The site on this bacterial inorganic diphosphatase poses a mixed chemical problem: a binder has to cover hydrophobic side chains spread across a helix and neighbouring strands, while accommodating the serines, backbone groups and acidic residues among them. Nothing here has been measured, and the structures and outcomes all come from computation.

Target sequence: MLNQFDKDFWSMLDELFSEYKLEIDRPKGSTHPKYNSYVYPLDYGFLQGTVSSDGSGIDVWVGTSEINKPVAIISSVDVIKGDSEIKILYGCTESEIDLIYKEHNRSDGMKGLLSRRY

Starting minibinder, 91 residues: GMTDSEAIDFVLAGGAKDPRLRILARYGRKLQRAMASLERSLRRARAAGNSSSARRAARLYYALLQLAKLQYATVMTRLRKILAEEQAADQ

Co-folded model of the target and the binder:
Amino acid sequence: MLNQFDKDFWSMLDELFSEYKLEIDRPKGSTHPKYNSYVYPLDYGFLQGTVSSDGSGIDVWVGTSEINKPVAIISSVDVIKGDSEIKILYGCTESEIDLIYKEHNRSDGMKGLLSRRY
Amino acid sequence: GMTDSEAIDFVLAGGAKDPRLRILARYGRKLQRAMASLERSLRRARAAGNSSSARRAARLYYALLQLAKLQYATVMTRLRKILAEEQAADQ
């Protein structure tokens, strides 16, 4: 079983989303700027000003629920492409969480582990 | 059993055959370095006092550290599984 974060972590994450601006730069239905065959299944963006050691901000999938809070975290690794990613699922419905989980587990080389808040 | 660092070192030194293991070991090492850097940044932010900017920085570094730990656990779980399978097949 992948890690379960405690209530204090989720509360701290709530504060983070109040302190840093969430910017959607890939709206649902838009195509990837380099790979036009990929269509974003949900709004996708990042928290501005949260530059990590790899130079990018915290990535966020944004759902359509009325819950204006982070509700899950997905951690993935793709051993074919040589890629490792972590993303917060913000305000996602259960069906949207399932959709993103499947997206990050689509291939033989890609495995994603999901940590739910609720 | 091997520590995480020993397992990573073993794979990177060419001790394993499965090409997926080298990819996982490279990410494991990268994440170890990121976590160490984030721990230092968190300590500096906490030592800077209780201003709103110091608390904001500490929250960010703490969040990044916990996310990196999850990512690290994801990578190392897969590495250990594939490595154990390879070692069992070699018996």

The binder meets the target through helices 2 and 3. Each mutant is made from the running best, initially the starting design, and compared with it.

## L67V+Q71S

With L67V+Q71S, predicted affinity falls sharply. In helix 3, L67 rests against target I58, I73 and I86, while Q71 hydrogen bonds to target S84 and touches I86. The mutant has no reliable modelled pose. Both shorter side chains may fall short of their partners, but their effects cannot be separated.

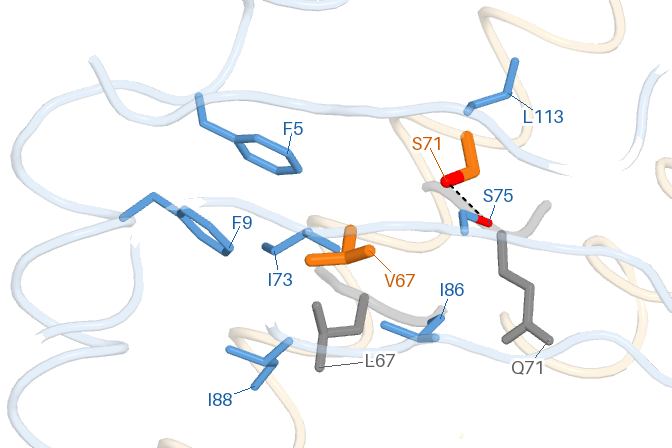
L67V+Q71S near target I73, S75 and I86, with old side chains gray, new ones orange and target residues blue. Throughout, dashed lines are the polar contacts of just the one model drawn; the text goes by what most predictions agree on, which may be fewer bonds.

## L67K

Assuming the binder acquires L67K, the complex is expected to be far less stable. Leucine fits among the target's isoleucines, whereas the lysine mutant cannot be placed with confidence. The likely cost is burying a charge in hydrophobic surroundings.

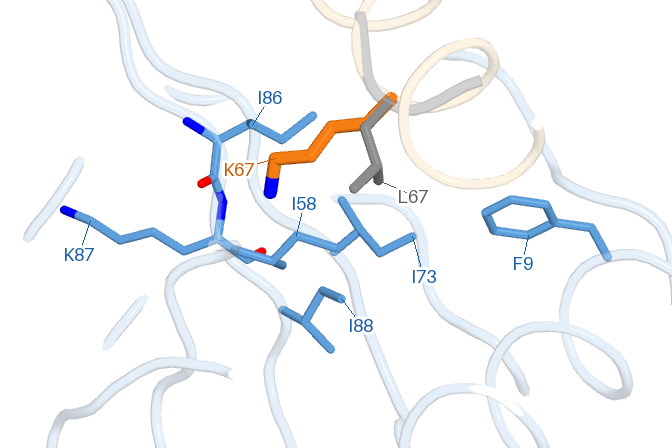
L67K, laid onto the earlier design's pose, beside target I58, I73 and I86.

## R56H

As long as R56H is included, the binder is predicted to underperform the running best. R56 in helix 3 lies against target E19 and Y20. Histidine gains a hydrogen bond to E19 but loses Y20, suggesting that arginine's reach or charge is worth more.

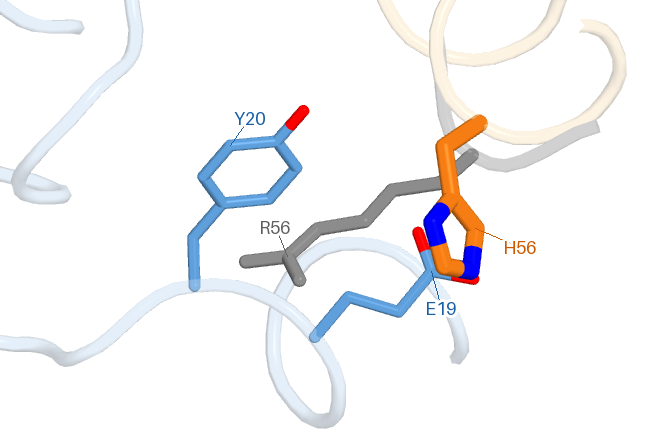
R56H beside target E19 and Y20.

## L60I

Modelled binding under L60I is impaired. L60 in helix 3 contacts target L16 and T50, while isoleucine only grazes L16, E19 and Y20. Binder R59 also loses its salt bridge to target E19, and binder L64 loses target I58. Branching closer to the backbone seems to upset the local fit.

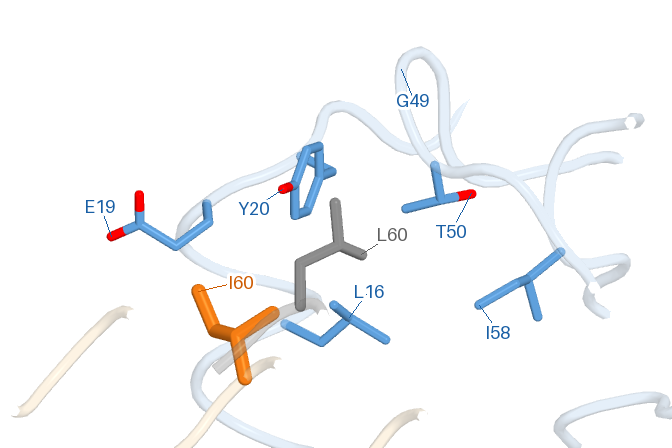
L60I with target L16, E19, Y20 and T50.

## A34R

Put simply, A34R makes this binder stick more tightly in the prediction. Alanine at this helix 2 position has no consistent contact. Arginine reaches a target loop, forming a hydrogen bond with S52 and a salt bridge with D54, which apparently outweighs binder R56 losing contact with target E19. A34R is carried forward.

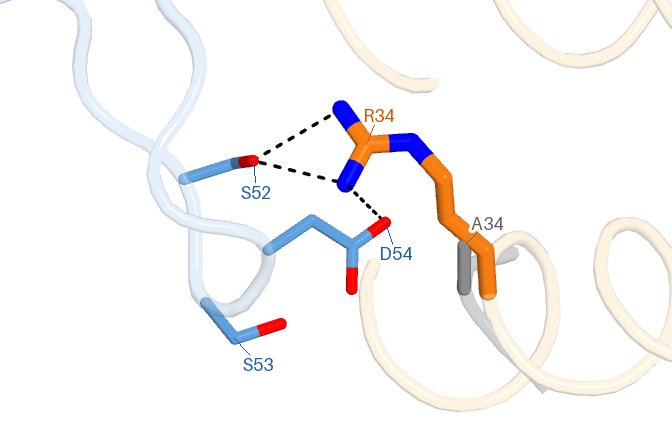
A34R beside target S52, S53 and D54.

## R20K+R59K

With R20K+R59K, computed affinity stays about where it was. K20 in helix 2 touches target V79 as arginine does, and K59 in helix 3 keeps the salt bridges to target E15 and E19. Another long, positive side chain appears able to do the same jobs. The running best keeps its arginines.

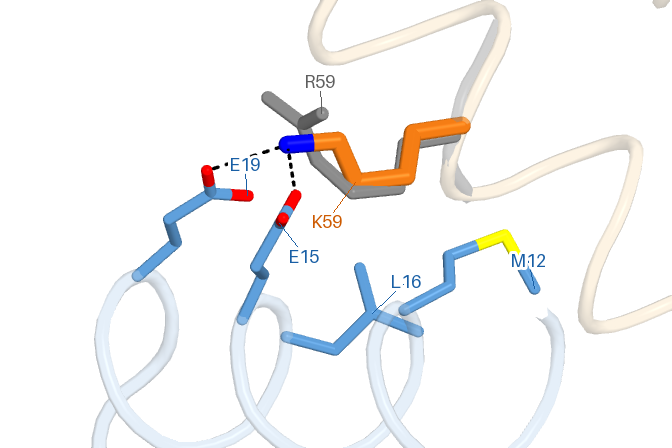
R59K with target M12, E15, L16 and E19.

## L67E

Assuming the binder acquires L67E, the modelled complex is much less stable, and no dependable pose emerges. Glutamate puts a carboxylate where leucine meets target I58, I73 and I86. Since lysine also fares badly, this patch probably rejects charge of either sign.

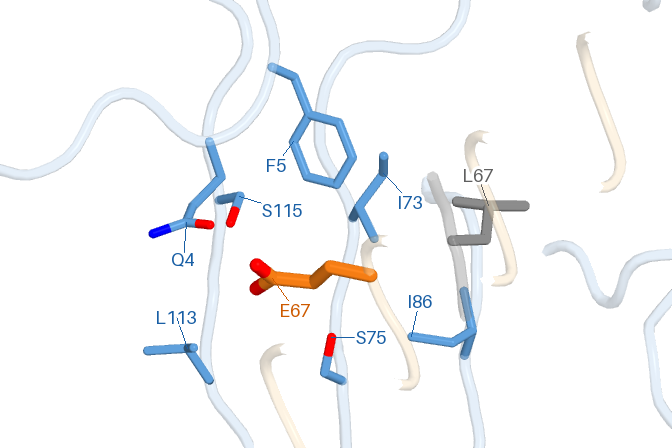
L67E with target F5, I73, S75 and I86.

## Q66V

With Q66V included, the binder is expected to trail the running best. Q66 in helix 3 leans on target F9, and valine keeps that contact while adding target L2 and F5. The contacts do not explain the decline, though valine's low helix propensity could contribute.

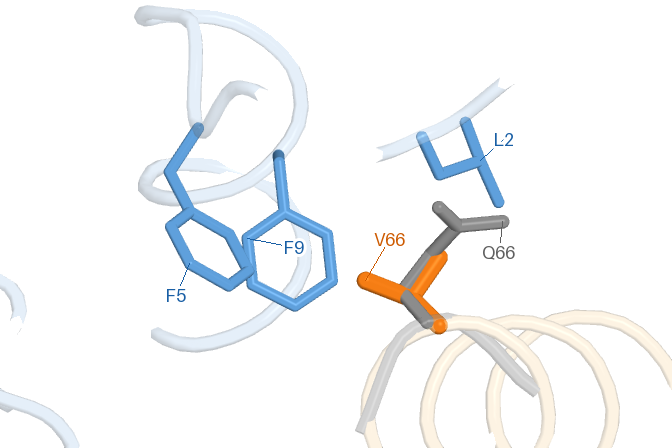
Q66V beside target L2, F5 and F9.

## L60R+A63W

Predicted binding under L60R+A63W is impaired. In helix 3, tryptophan extends alanine's contact with target M12 to F9 and L16. Arginine, however, trades leucine's packing on target L16 and T50 for glancing contacts, and binder R59 loses its salt bridge to target E19. The added bulk may shift the helix, with either change potentially responsible.

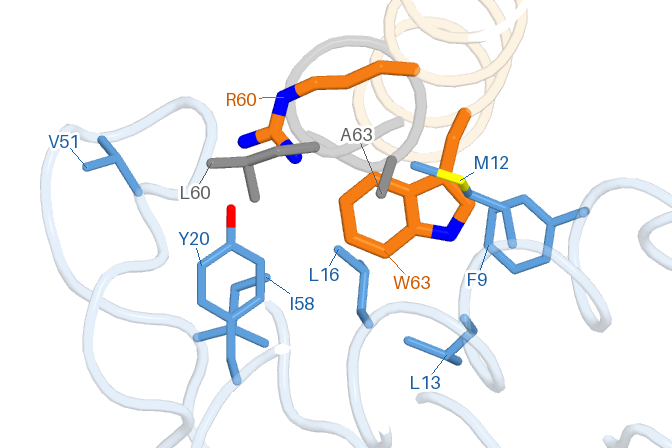
L60R+A63W among target F9, M12, L16 and V51.

## L64N

Put simply, L64N loosens the binder's predicted hold. L64 in helix 3 sits against target I58, whereas asparagine merely brushes I58 and T50. A small polar amide is presumably a poor cover for this hydrophobic loop residue.

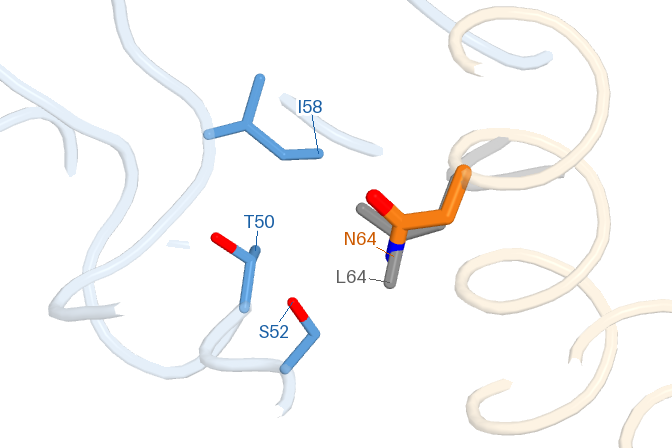
L64N near target T50, S52 and I58.

## L24W

With L24W, predicted affinity drops steeply. Leucine and tryptophan at this helix 2 position both contact target V77 and V79, though binder L70 loses target I73 in the mutant. That hardly explains so large a drop. One possibility is that the bulky indole keeps the binder from seating fully.

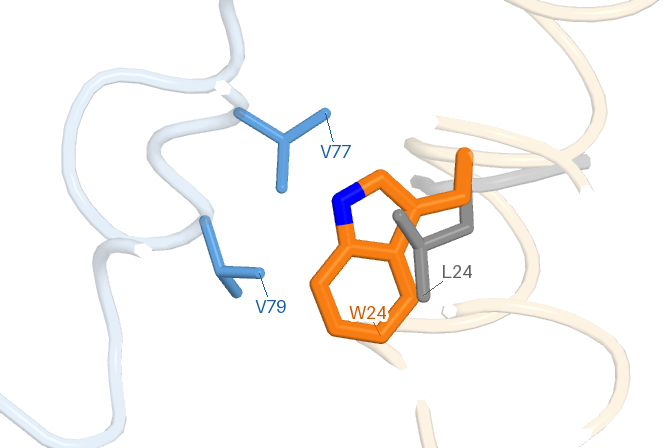
L24W beside target V77 and V79.

## L60W

Assuming the binder takes on L60W, the complex is predicted to be less stable. Tryptophan keeps target L16 but exchanges T50 for M12. Binder R56 loses target Y20, and the salt bridge from binder R59 to target E19 disappears again. Every mutant at position 60 loses that bridge, so leucine's shape may help keep its neighbour aligned.

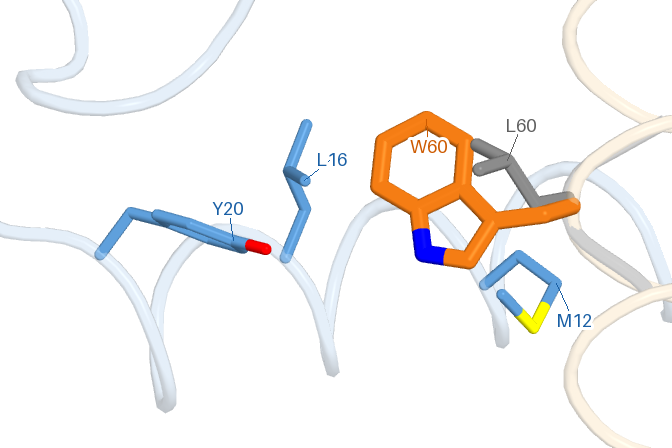
L60W with target M12, L16 and Y20, the old binder laid onto the new pose.

## L70F

As long as L70F is included, the binder is expected to outbind the running best. L70 in helix 3 already contacts target N3, F5, I73, S75 and I86. Phenylalanine keeps all but N3 and adds target L2, L113 and S115, so the ring probably fills this largely hydrophobic pocket more completely. L70F joins A34R in the running best.

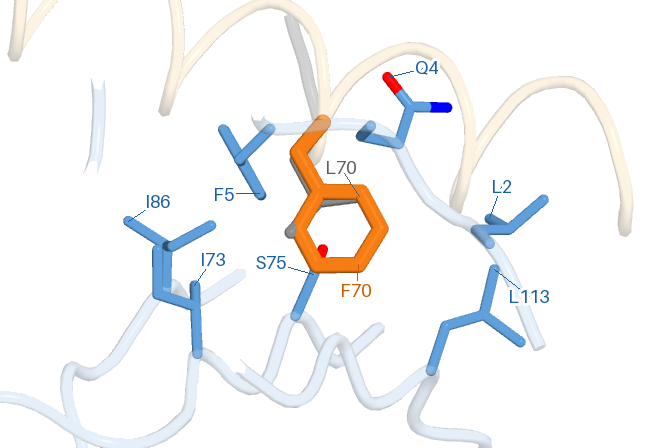
L70F among target L2, F5, I73, I86 and L113.

## A63V+A73L

Computed binding under A63V+A73L is improved. Where A63 touches only target M12, valine also meets F9, L13 and L16 along the target helix. Further along binder helix 3, position 73 goes from no consistent contact to skimming target Q4 and L113. The contacts point toward valine, but neither change is tested alone. Both are carried forward.

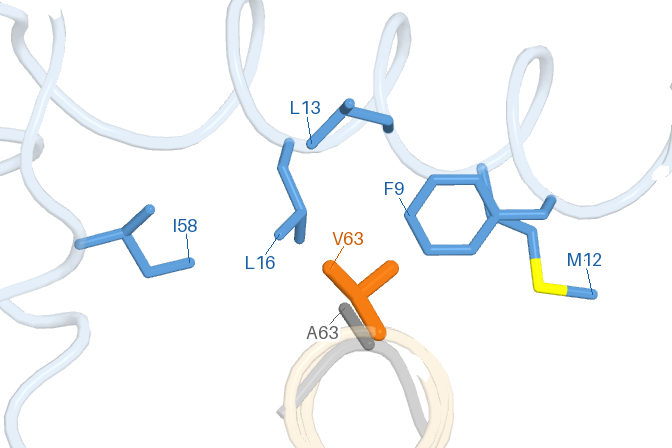
A63V with target F9, M12, L13 and L16.

## I23Y+V63W

Put simply, I23Y+V63W is predicted to make the binder stick less tightly. In helix 2, tyrosine gives up isoleucine's contact with target V79 for a hydrogen bond to the backbone of G82. W63 touches the same residues as valine, while binder R59 loses its bridge to target E19 and binder R56 gains bridges to E15 and E19. Crowding at 63 is plausible, but so is a cost from uncovering V79.

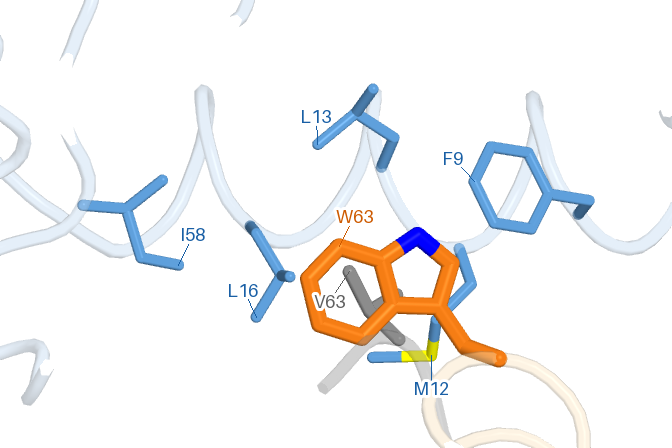
V63W with target F9, M12, L13 and L16.

## Y72L

With Y72L, predicted affinity is essentially unchanged. Neither side chain at this helix 3 position makes lasting contact with the target, which probably explains the tolerance. The running best keeps tyrosine.

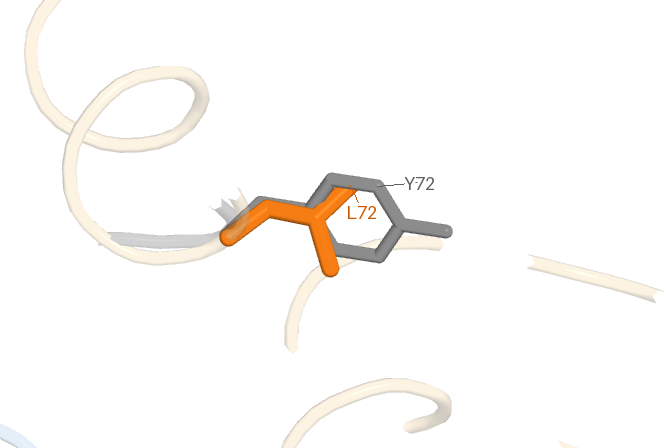
Y72L, with no target residue close enough to draw.

## What the predictions favor

The best design overall is A34R+A63V+L70F+A73L, which has a confidently modelled interface and is predicted to bind far better than the start.

Final sequence: GMTDSEAIDFVLAGGAKDPRLRILARYGRKLQRRMASLERSLRRARAAGNSSSARRAARLYYVLLQLAKFQYLTVMTRLRKILAEEQAADQ

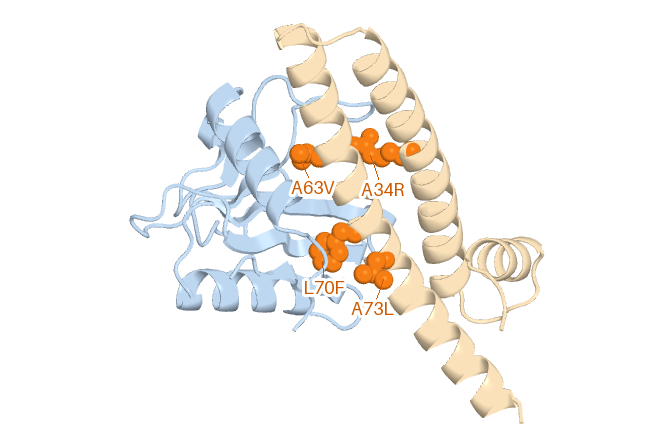
The final complex, with the target pale blue, the binder pale orange and side chains that differ from the start as orange spheres.

The predictions favor a closely fitted hydrophobic face on binder helix 3. That means leucine at 67 against the target's isoleucines, phenylalanine at 70 in the adjoining pocket, and leucines at 60 and 64. Valine at 63, facing the target helix, is favored together with leucine at 73. On helix 2, leucine at 24 suits target V77 and V79.

Around that core, they favor long, positive side chains: arginine at 34 for target D54, arginine at 56 near target E19, and arginine or lysine at 59 for target E15 and E19. Glutamine is preferred to valine at 66. Binder Y27, Q71, T74 and R78 supply hydrogen bonds in the final model, though none is tested alone.

The things to avoid are charge at 67, a small polar residue at 64, tryptophan at 24, 60 and possibly 63, and changes that pull binder position 59 away from target E19. Extra bulk appears to pay only where it reaches more of the target while leaving the core packing and salt bridges in place.